Look first at a lysine that sits in a loop of our target, with an arginine on the helix just before it and two glutamates nearby. The target is an acylphosphatase from Planctomycetota, and the binder is an antibody Fv. All the structures and binding effects we discuss are computed, and none has been measured.

Here is the target: MFAVQVRYYGRVQGVGFRATARDTARGFKLGGWVRNEPDGTVLLHAQGPESEVEAFLADLHERMSRFITREERTSVAASDKFSSRFEILR

Here is the starting antibody: VH: QVQLQQSGPELVKPGASVKMSCKASGYTFKKYAMGWVKQRTGQGLEWIGEIYPGEGITYYNEKFKDKATLTADKSSNTAYMQLSSLTSEDSAVYFCARRDPGDHNAMGYWGQGTTVTVSS VL: DIELTQSPASLSASVGETVTITCRASGNINKFLAWYQQKQGKSPQLLVYKASKLADGVPSRFSGSGSGTQYSLKINSLQPEDFGSYYCQHWFGYDPPTFGGGTKLEIK

Computed backbone of the complex, before any changes:
Amino acid sequence: MFAVQVRYYGRVQGVGFRATARDTARGFKLGGWVRNEPDGTVLLHAQGPESEVEAFLADLHERMSRFITREERTSVAASDKFSSRFEILR
Amino acid sequence: QVQLQQSGPELVKPGASVKMSCKASGYTFKKYAMGWVKQRTGQGLEWIGEIYPGEGITYYNEKFKDKATLTADKSSNTAYMQLSSLTSEDSAVYFCARRDPGDHNAMGYWGQGTTVTVSS
Amino acid sequence: DIELTQSPASLSASVGETVTITCRASGNINKFLAWYQQKQGKSPQLLVYKASKLADGVPSRFSGSGSGTQYSLKINSLQPEDFGSYYCQHWFGYDPPTFGGGTKLEIK
């Protein structure tokens, strides 16, 4: 199972980022989560078929690019939790 | 360039099973989902399900989960669909179609269809 | 399940006319909508994806638009090869992607 985490920097909190990520994710066969971080960044986890995850990240970037100044992507181990649904975490 | 060649028409009896094929060429077979669509004569389109040949992951429309079984053989670049316990309601044209979540996020390339006729 | 309602179900038009086909979703599908053309006896062909993006090789007289629950396919200056059936399809949510019921476009 392909899995990545992405940390988004910029004006990414308070702009509908998490809701946009959740709604965008529903167009792809993947699971994961997104949350605001105390340092002002947004952290996102996505897992599923590689083609789905890559397409989701590209679509989300296109939608939110004007708020993102930098993103950091890390390969991670897939999780049994959040395997089929994408949720906002608090 | 991208081509999906489906197996020929099938004339089958009620209660039997049929397995049809979809041979892919012109792209990396394991990188894209292969979807399957039903069309009864003069009717619209119904999505049956899809398979990711690289991971072996399948997704089914609940309506078809007990009717259709999707498989793939990476060594021959061929996807298969088996229909079980055939009835007259299964008489239709069945298409395979490649889905690219990236550029298209839709079914961009279609096979020519396999006609299944269920008759007694 | 998200249902797609296409209208009209059938349409007669002349070469050179401009037509619009609509697709209404029972819930927000966030532009995850595609349009296909199917000529009699042939496989469907992708025209538009993500509501408004043209597939490769599709003439610019085709255009898609919409958001939320309301989507349209517009065909400017109809050509003889444009007659056939048109279907919308969504790819949104945890339910299976569904197709609209189709629109048959006939020559007047």
């Amino acid at each position: 199972m392909f899995a990545v985490q992405v940390r988004y920097y910029g004006r990414v909190q308070g702009v509908g980022f998490r809701a946009t990520a959740r709604d965008t994710a529903r167009g792809f066969k993947l699971g994961g989560w997104v949350r605001n971080e105390p340092d002002g960044t947004v952290l996102l986890h996505a897992q599923g078929p590689e083609s789905e995850v890559e397409a989701f990240l590209a679509d989300l970037h296109e939608r939110m690019s004007r708020f993102i100044t930098r993103e950091e992507r890390t390969s991670v181990a897939a999780s049994d939790k959040f395997s089929s649904r994408f949720e906002i975490l608090r | 360039q991208v081509q999906l060649q489906q197996s020929g028409p099938e004339l089958v009896k009620p209660g039997a099973s049929v397995k049809m094929s979809c041979k892919a060429s012109g792209y990396t077979f394991k990188k894209y989902a292969m979807g399957w669509v039903k069309q009864r004569t003069g009717q619209g389109l119904e999505w049956i399900g899809e398979i990711y040949p690289g991971e072996g992951i399948t997704y089914y429309n609940e309506k078809f989960k007990d009717k259709a079984t999707l498989t793939a053989d990476k060594s021959s670049n061929t996807a298969y669909m088996q229909l079980s316990s055939l009835t007259s309601e299964d008489s239709a044209v069945y298409f395979c179609a490649r889905r690219d979540p990236g550029d298209h996020n839709a079914m961009g390339y279609w096979g020519q269809g396999t006609t299944v006729t269920v008759s007694s | 399940d998200i249902e797609l309602t296409q209208s009209p179900a059938s349409l007669s038009a002349s070469v050179g006319e401009t037509v619009t086909i609509t697709c209404r979703a029972s819930g927000n599908i966030n532009k995850f909508l595609a349009w296909y053309q199917q000529k009699q006896g042939k496989s469907p062909q992708l025209l538009v994806y993500k509501a408004s993006k043209l597939a490769d090789g599709v003439p610019s007289r085709f255009s898609g638009s919409g958001s939320g629950t309301q989507y349209s396919l517009k065909i400017n200056s109809l050509q003889p090869e444009d007659f056939g059936s048109y279907y919308c399809q969504h790819w949104f949510g945890y339910d299976p992607p569904t197709f609209g019921g189709g629109t048959k476009l006939e020559i007047k």

Numbering runs sequentially along each chain, without an antibody scheme. Our lysine, target Lys29, lies against heavy-chain Tyr59 and light-chain Trp91. To one side, heavy-chain Tyr52 and Arg99 hold target Glu52. To the other, the light chain meets target Arg26 and Gly27. Each variant is built on the best design so far, the incumbent, and compared with it.

## Variant 1

We begin with heavy-chain D103E, and predicted binding is about the same. Neither acid makes a steady contact from this CDR-H3 position. Nearby, heavy-chain His104 gains target Phe28 and Ala55 while heavy-chain Pro101 leaves target Ser51 and Glu52, perhaps an even trade. We keep the starting design.

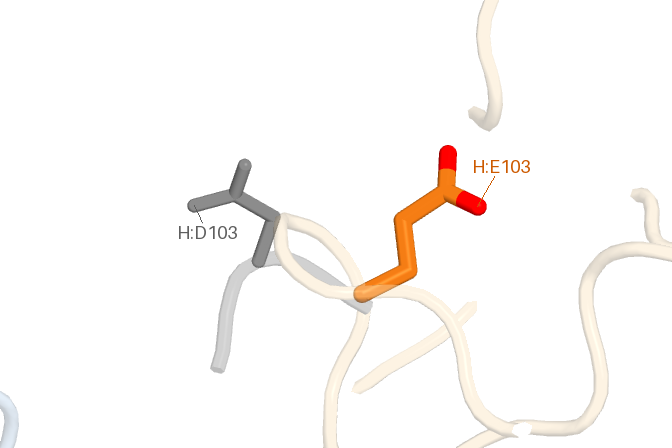
Heavy-chain D103E appears with the old side chain gray and the new one orange, and no target residue, otherwise blue, is close enough to draw. Throughout, dashed lines are the polar contacts of just the one model drawn; only those that persist from model to model count as bonds in the text.

## Variant 2

Light-chain F92R and Y94Q leave predicted affinity essentially level. In CDR-L3, a ring resting on target Arg26 becomes a like charge beside it, and the glutamine loses the tyrosine's hold on target Arg85 and Phe86. A new hydrogen bond from the light-chain Gly93 backbone to target Lys29 may compensate. The incumbent stays.

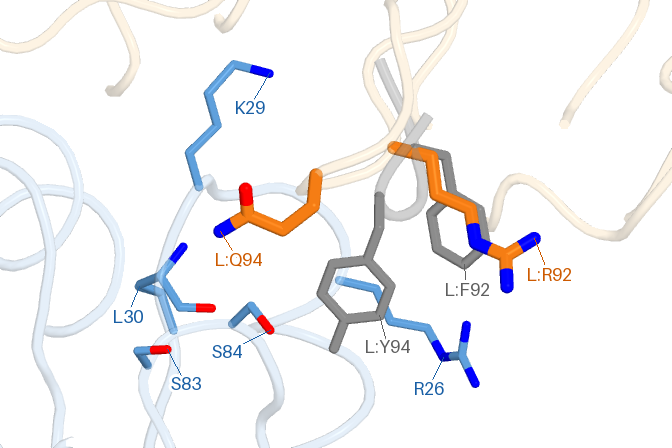
Light-chain F92R and Y94Q are shown near target Arg26, Lys29 and Ser84, with the old binder laid onto the new pose.

## Variant 3

With heavy-chain Y59M and light-chain G93S and Y94N, the antibody is about as likely to bind, by the model. Methionine still touches target Lys29, serine adds a backbone hydrogen bond to it, and asparagine bonds to the backbone of target Leu30 and Ser84. But the pose shifts, and light-chain Lys50 loses its salt bridge to target Asp59. Nothing is carried forward.

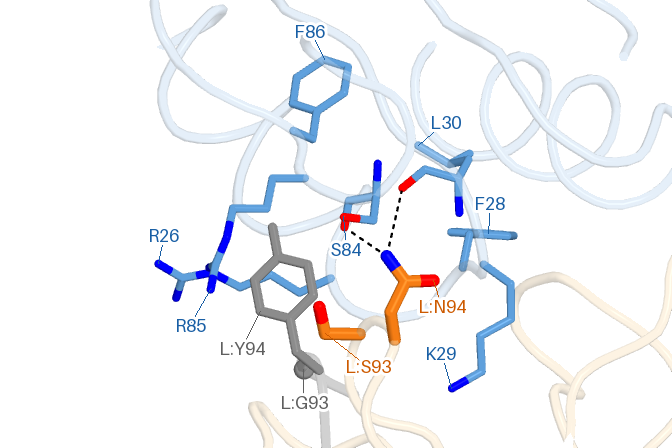
Light-chain G93S and Y94N appear with target Arg26, Lys29, Leu30 and Ser84.

## Variant 4

Now take heavy-chain Y52E and I57L with light-chain Y94F. Predicted binding is far weaker, and there is no reliable pose to inspect. In the incumbent, heavy-chain Tyr52 lies against target Pro49 and hydrogen-bonds to target Glu52. An acid there could repel that glutamate, though we cannot separate the three edits.

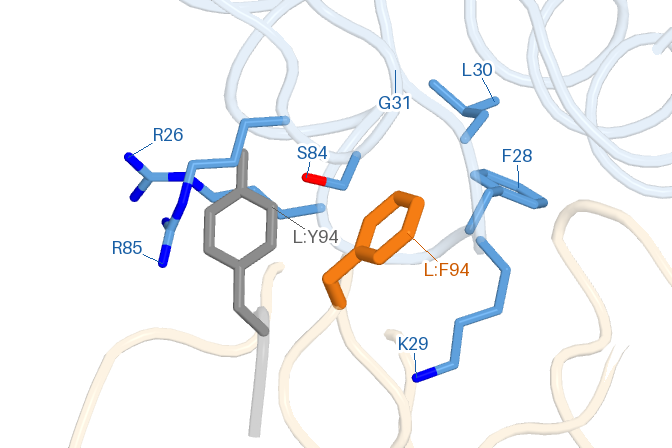
Light-chain Y94F is shown near target Lys29, Ser84 and Arg85, with the variant laid onto the earlier pose.

## Variant 5

Heavy-chain Y52M and light-chain F32Q are predicted to weaken binding greatly. Two rings disappear, one from target Pro49 and Glu52, the other from target Gly27 and Phe28. Methionine cannot supply the tyrosine's hydrogen bond, but with the new pose uncertain, either loss could be responsible.

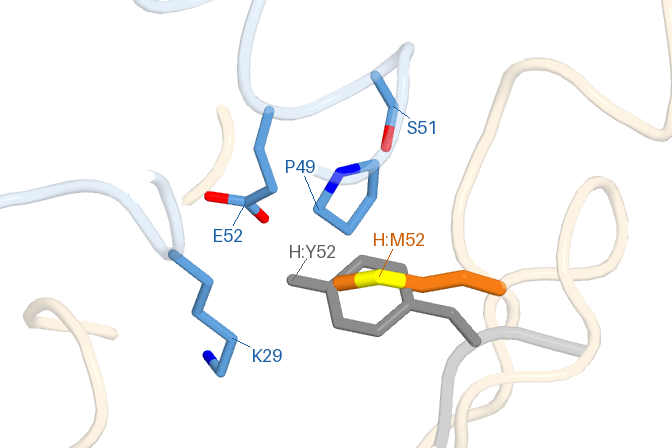
Heavy-chain Y52M appears with target Lys29, Pro49, Ser51 and Glu52.

## Variant 6

What about heavy-chain Y52F and Y59R with light-chain G93I? Predicted affinity falls steeply, and the model cannot place the antibody with confidence. Each edit is suspect: phenylalanine lacks the hydroxyl for target Glu52, arginine brings positive charge toward target Lys29, and isoleucine may crowd the backbone contact with target Arg26.

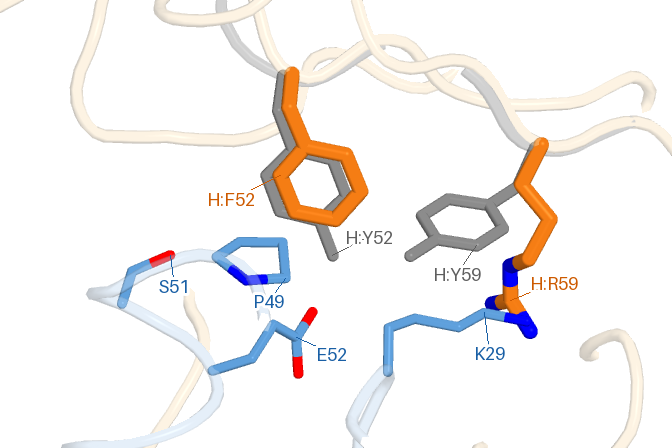
Heavy-chain Y52F and Y59R are shown near target Lys29, Pro49 and Glu52, with the variant laid onto the earlier pose.

## Variant 7

Next is light-chain W91I, and predicted binding is far stronger. The tryptophan leaned on target Lys29, yet the isoleucine makes no steady contact at all. So look at the neighbours. The pose shifts, heavy-chain Glu50 forms a salt bridge with that lysine, and heavy-chain Pro101 moves onto target Phe28, although the bridge to target Asp59 is lost. Plausibly, the bulky ring was keeping the lysine from a charged partner. This becomes the incumbent.

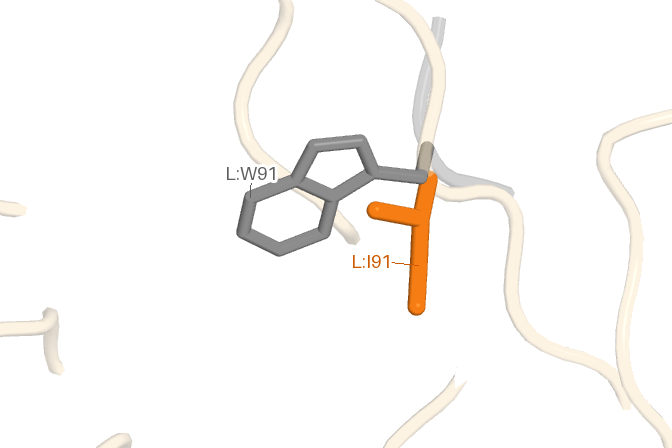
Light-chain W91I is shown with the old binder laid onto the new pose and no target residue near enough to draw.

## Variant 8

Heavy-chain Y52D and N105D make the antibody much less likely to bind, by the model. The tyrosine touched target Lys29, Pro49 and Glu52, and the asparagine hydrogen-bonded to the backbone of target Gly27. Aspartate offers neither a ring nor a side-chain donor, a reasonable explanation that we have no trustworthy pose to check.

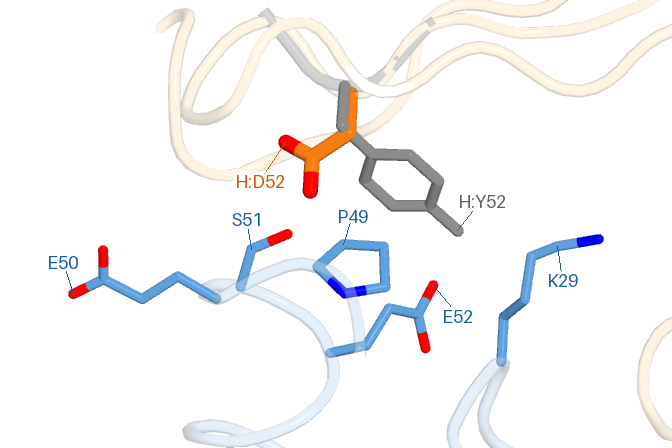
Heavy-chain Y52D appears near target Lys29, Pro49 and Glu52, with the variant laid onto the earlier pose.

## Variant 9

With heavy-chain E55D and D103E, predicted affinity rises. The shorter acid in CDR-H2 keeps its hydrogen bond to the backbone of target Glu50 but no longer sits close to that residue's charge, which may ease repulsion. At heavy-chain 103, both old and new acids form a salt bridge with target Arg63. Light-chain Gly93 loses its backbone bond to target Arg26, yet the pair wins, and we carry both edits forward.

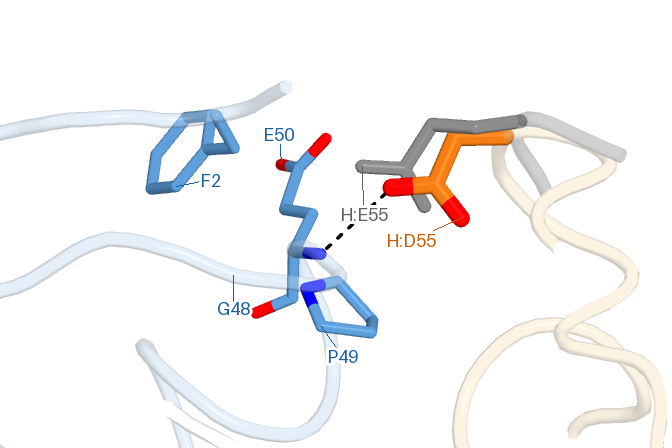
Heavy-chain E55D is shown with target Phe2, Gly48, Pro49 and Glu50.

## Variant 10

Heavy-chain R99Y, on its own, is predicted to weaken binding sharply. The CDR-H3 arginine formed a salt bridge with target Glu52, and the tyrosine finds no lasting partner. The pose shifts, and heavy-chain contacts with target Gly27, Phe28 and Pro49 drop away. That charge pair seems to position the surrounding loops.

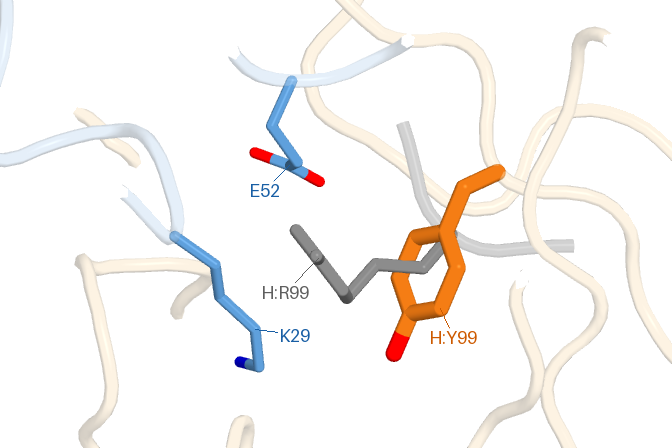
Heavy-chain R99Y appears with target Lys29 and Glu52.

## Variant 11

Consider heavy-chain G102S, for which predicted binding is weaker. The glycine made a backbone-to-backbone hydrogen bond with target Gly27, whereas serine rests against target Ala55. The loop also loses its packing on target Phe28 and its bridge to target Arg63. Glycine probably permits a loop shape that a side chain disturbs.

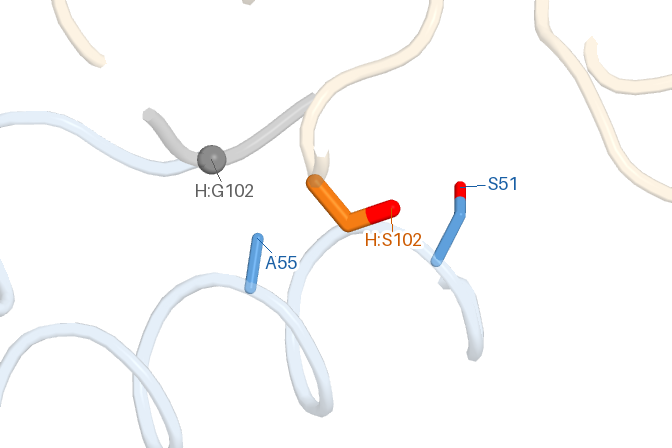
Heavy-chain G102S is shown near target Ser51 and Ala55, with the old binder laid onto the new pose.

## Variant 12

Combine heavy-chain P101F with light-chain F92D and Y94G, and predicted affinity falls a long way. The antibody adopts a different pose. The new phenylalanine meets target Asp23, Thr24 and Arg63 in place of Phe28, while the edited light-chain positions let go of target Arg26 and Lys29. Losing proline's rigidity may contribute, but no edit is isolated.

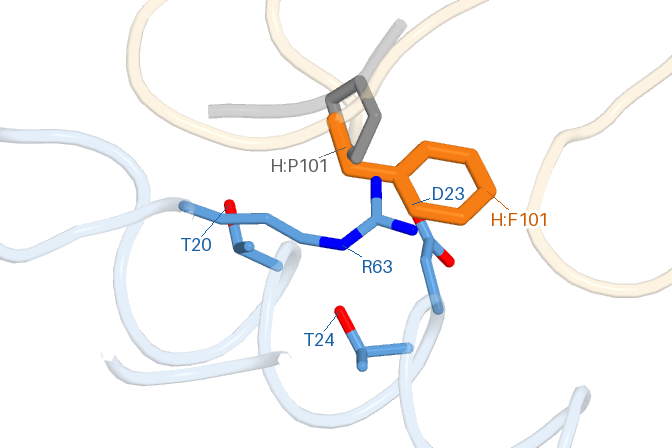
Heavy-chain P101F appears with target Thr20, Asp23, Thr24 and Arg63, with the old binder laid onto the new pose.

## Variant 13

Heavy-chain K31D leaves the antibody far less likely to bind, by the model, and without a dependable pose. This CDR-H1 lysine only grazes target Ser51, so its contacts do not explain the result. One possibility is longer-range repulsion between the new acid and target Glu50 and Glu52.

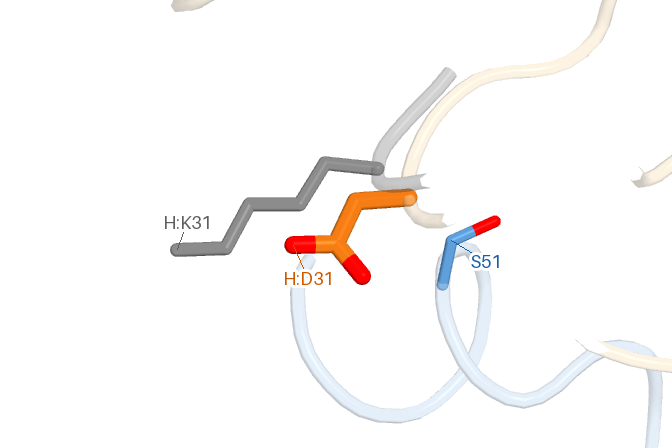
Heavy-chain K31D is shown beside target Ser51, with the variant laid onto the earlier pose.

## Variant 14

Heavy-chain A106R with light-chain F92M and Y94G is predicted to strengthen binding. Methionine keeps the packing on target Arg26, glycine gives up most of the tyrosine's contact, and the arginine, like the alanine before it, has no steady target partner. Heavy-chain Tyr52 and Asp55 gain packing on target Lys29 and Pro49, respectively. However, that aspartate nears the charge of target Glu50, and the salt bridge to target Lys29 disappears. These mixed changes offer no clear explanation. All three edits enter the incumbent.

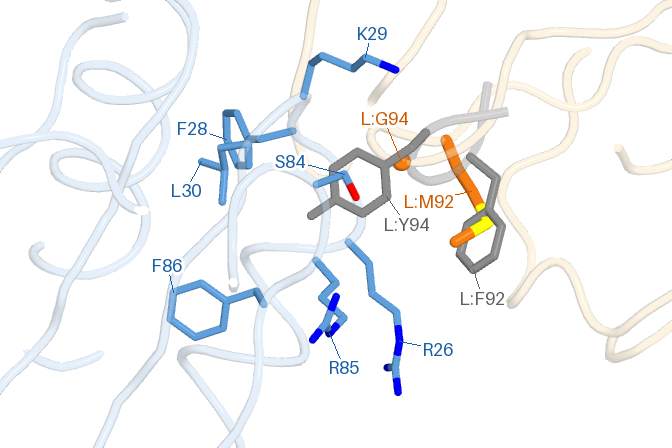
Light-chain F92M and Y94G appear with target Arg26, Phe28, Lys29 and Ser84.

## Variant 15

For heavy-chain G102Q with light-chain G93R, predicted binding is much weaker. The arginine adds hydrogen bonds to the backbone of target Ala25 and Leu30, along with new packing. But the glutamine trades the backbone bond to target Gly27 for contact with Ala55, just as serine did. That trade may be the cost, although we cannot clear the arginine.

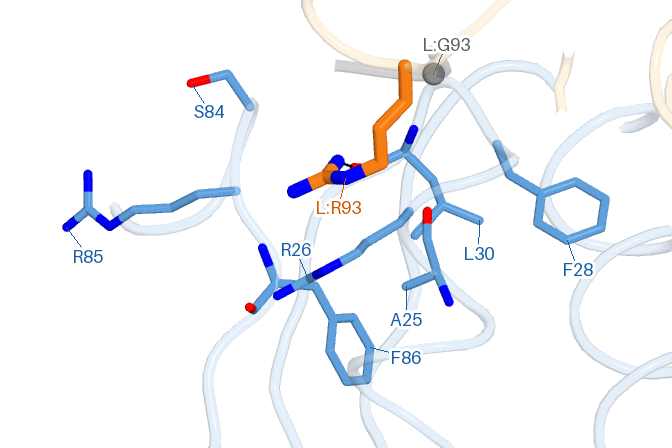
Light-chain G93R is shown among target Ala25, Arg26, Phe28, Leu30 and Arg85.

## Variant 16

Predicted affinity falls with heavy-chain I57Y and light-chain F32W and G94A. The tyrosine keeps target Pro49 and reaches Met1, the tryptophan stays on target Arg26 and Gly27, and the alanine gains target Lys29 and Ser84. Meanwhile, heavy-chain Asn105 loses its bond to target Gly27, and light-chain Asn30 leaves target Arg26. The added bulk may displace useful neighbours.

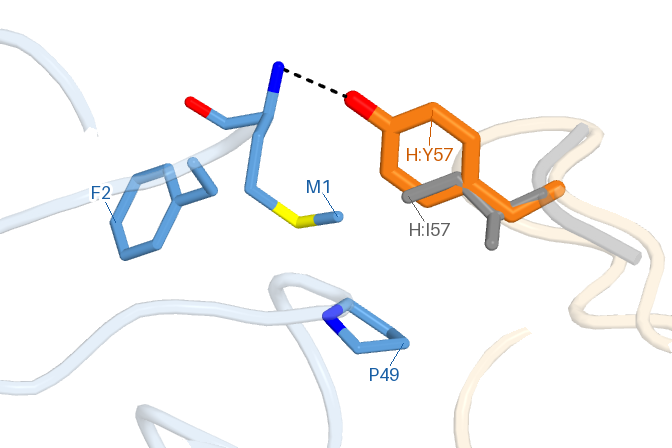
Heavy-chain I57Y appears with target Met1, Phe2 and Pro49.

## Variant 17

Heavy-chain K31H, Y59R and G102N together are predicted to weaken binding severely. No convincing pose emerges, so we reason from the incumbent. The edits remove a lysine near the target's acidic patch, replace a ring on target Lys29 and Pro49 with a positive charge, and alter the glycine bonded to target Gly27. Any of these could matter.

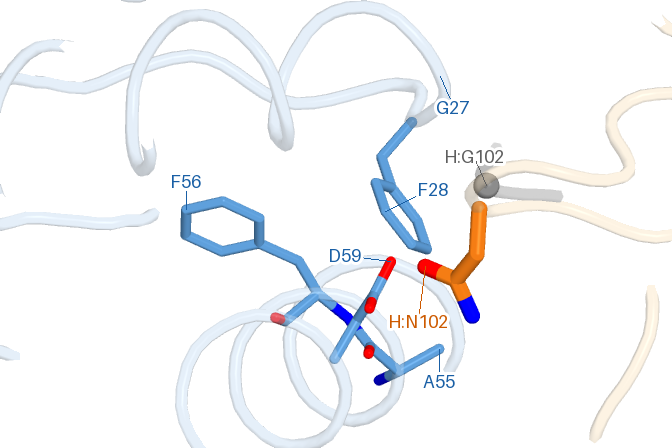
Heavy-chain G102N is shown near target Gly27, Phe28 and Ala55, with the variant laid onto the earlier pose.

## The resulting design

The overall best is variant 14, with far stronger predicted binding than the start. It carries heavy-chain E55D, D103E and A106R, and light-chain W91I, F92M and Y94G.

Here is its sequence: VH: QVQLQQSGPELVKPGASVKMSCKASGYTFKKYAMGWVKQRTGQGLEWIGEIYPGDGITYYNEKFKDKATLTADKSSNTAYMQLSSLTSEDSAVYFCARRDPGEHNRMGYWGQGTTVTVSS VL: DIELTQSPASLSASVGETVTITCRASGNINKFLAWYQQKQGKSPQLLVYKASKLADGVPSRFSGSGSGTQYSLKINSLQPEDFGSYYCQHIMGGDPPTFGGGTKLEIK

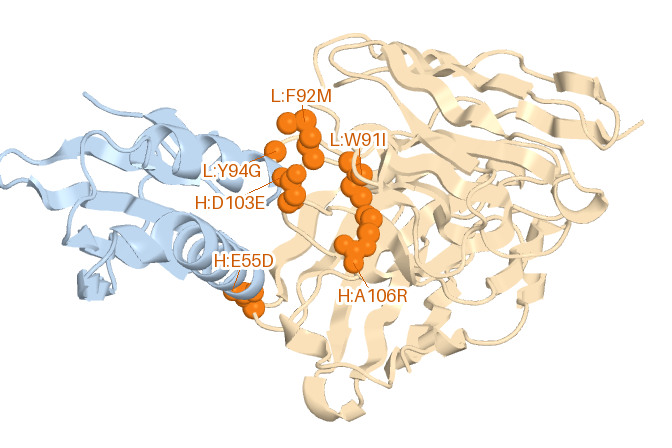
The whole final complex shows the target in pale blue and the binder in pale orange, with side chains that differ from the start as orange spheres.

So what does this target want? Around target Pro49 and Glu52, the predictions favor a ring with a hydroxyl at heavy-chain 52 and a salt-bridging arginine at heavy-chain 99, supported by packing from heavy-chain Ile57 and Tyr59. Every variant replacing heavy-chain Tyr52 fares far worse, though each also carries other edits. The favored acids, adopted together, are a short one at heavy-chain 55 for the backbone of target Glu50 and a longer one at heavy-chain 103 for target Arg63.

Around target Arg26 and Gly27, the predictions favor hydrogen bonds to the backbone from heavy-chain Gly102 and Asn105 and light-chain Gly93, with light-chain Phe32 and Met92 supplying nonpolar packing. Near target Lys29, they prefer isoleucine to tryptophan at light-chain 91, the clearest gain from a single edit.

They argue against an acid at heavy-chain 31, a side chain at heavy-chain 102, and stripping target Glu52 of its partners. They also caution against adding bulk that gains new contacts at the expense of the hydrogen bonds to target Gly27.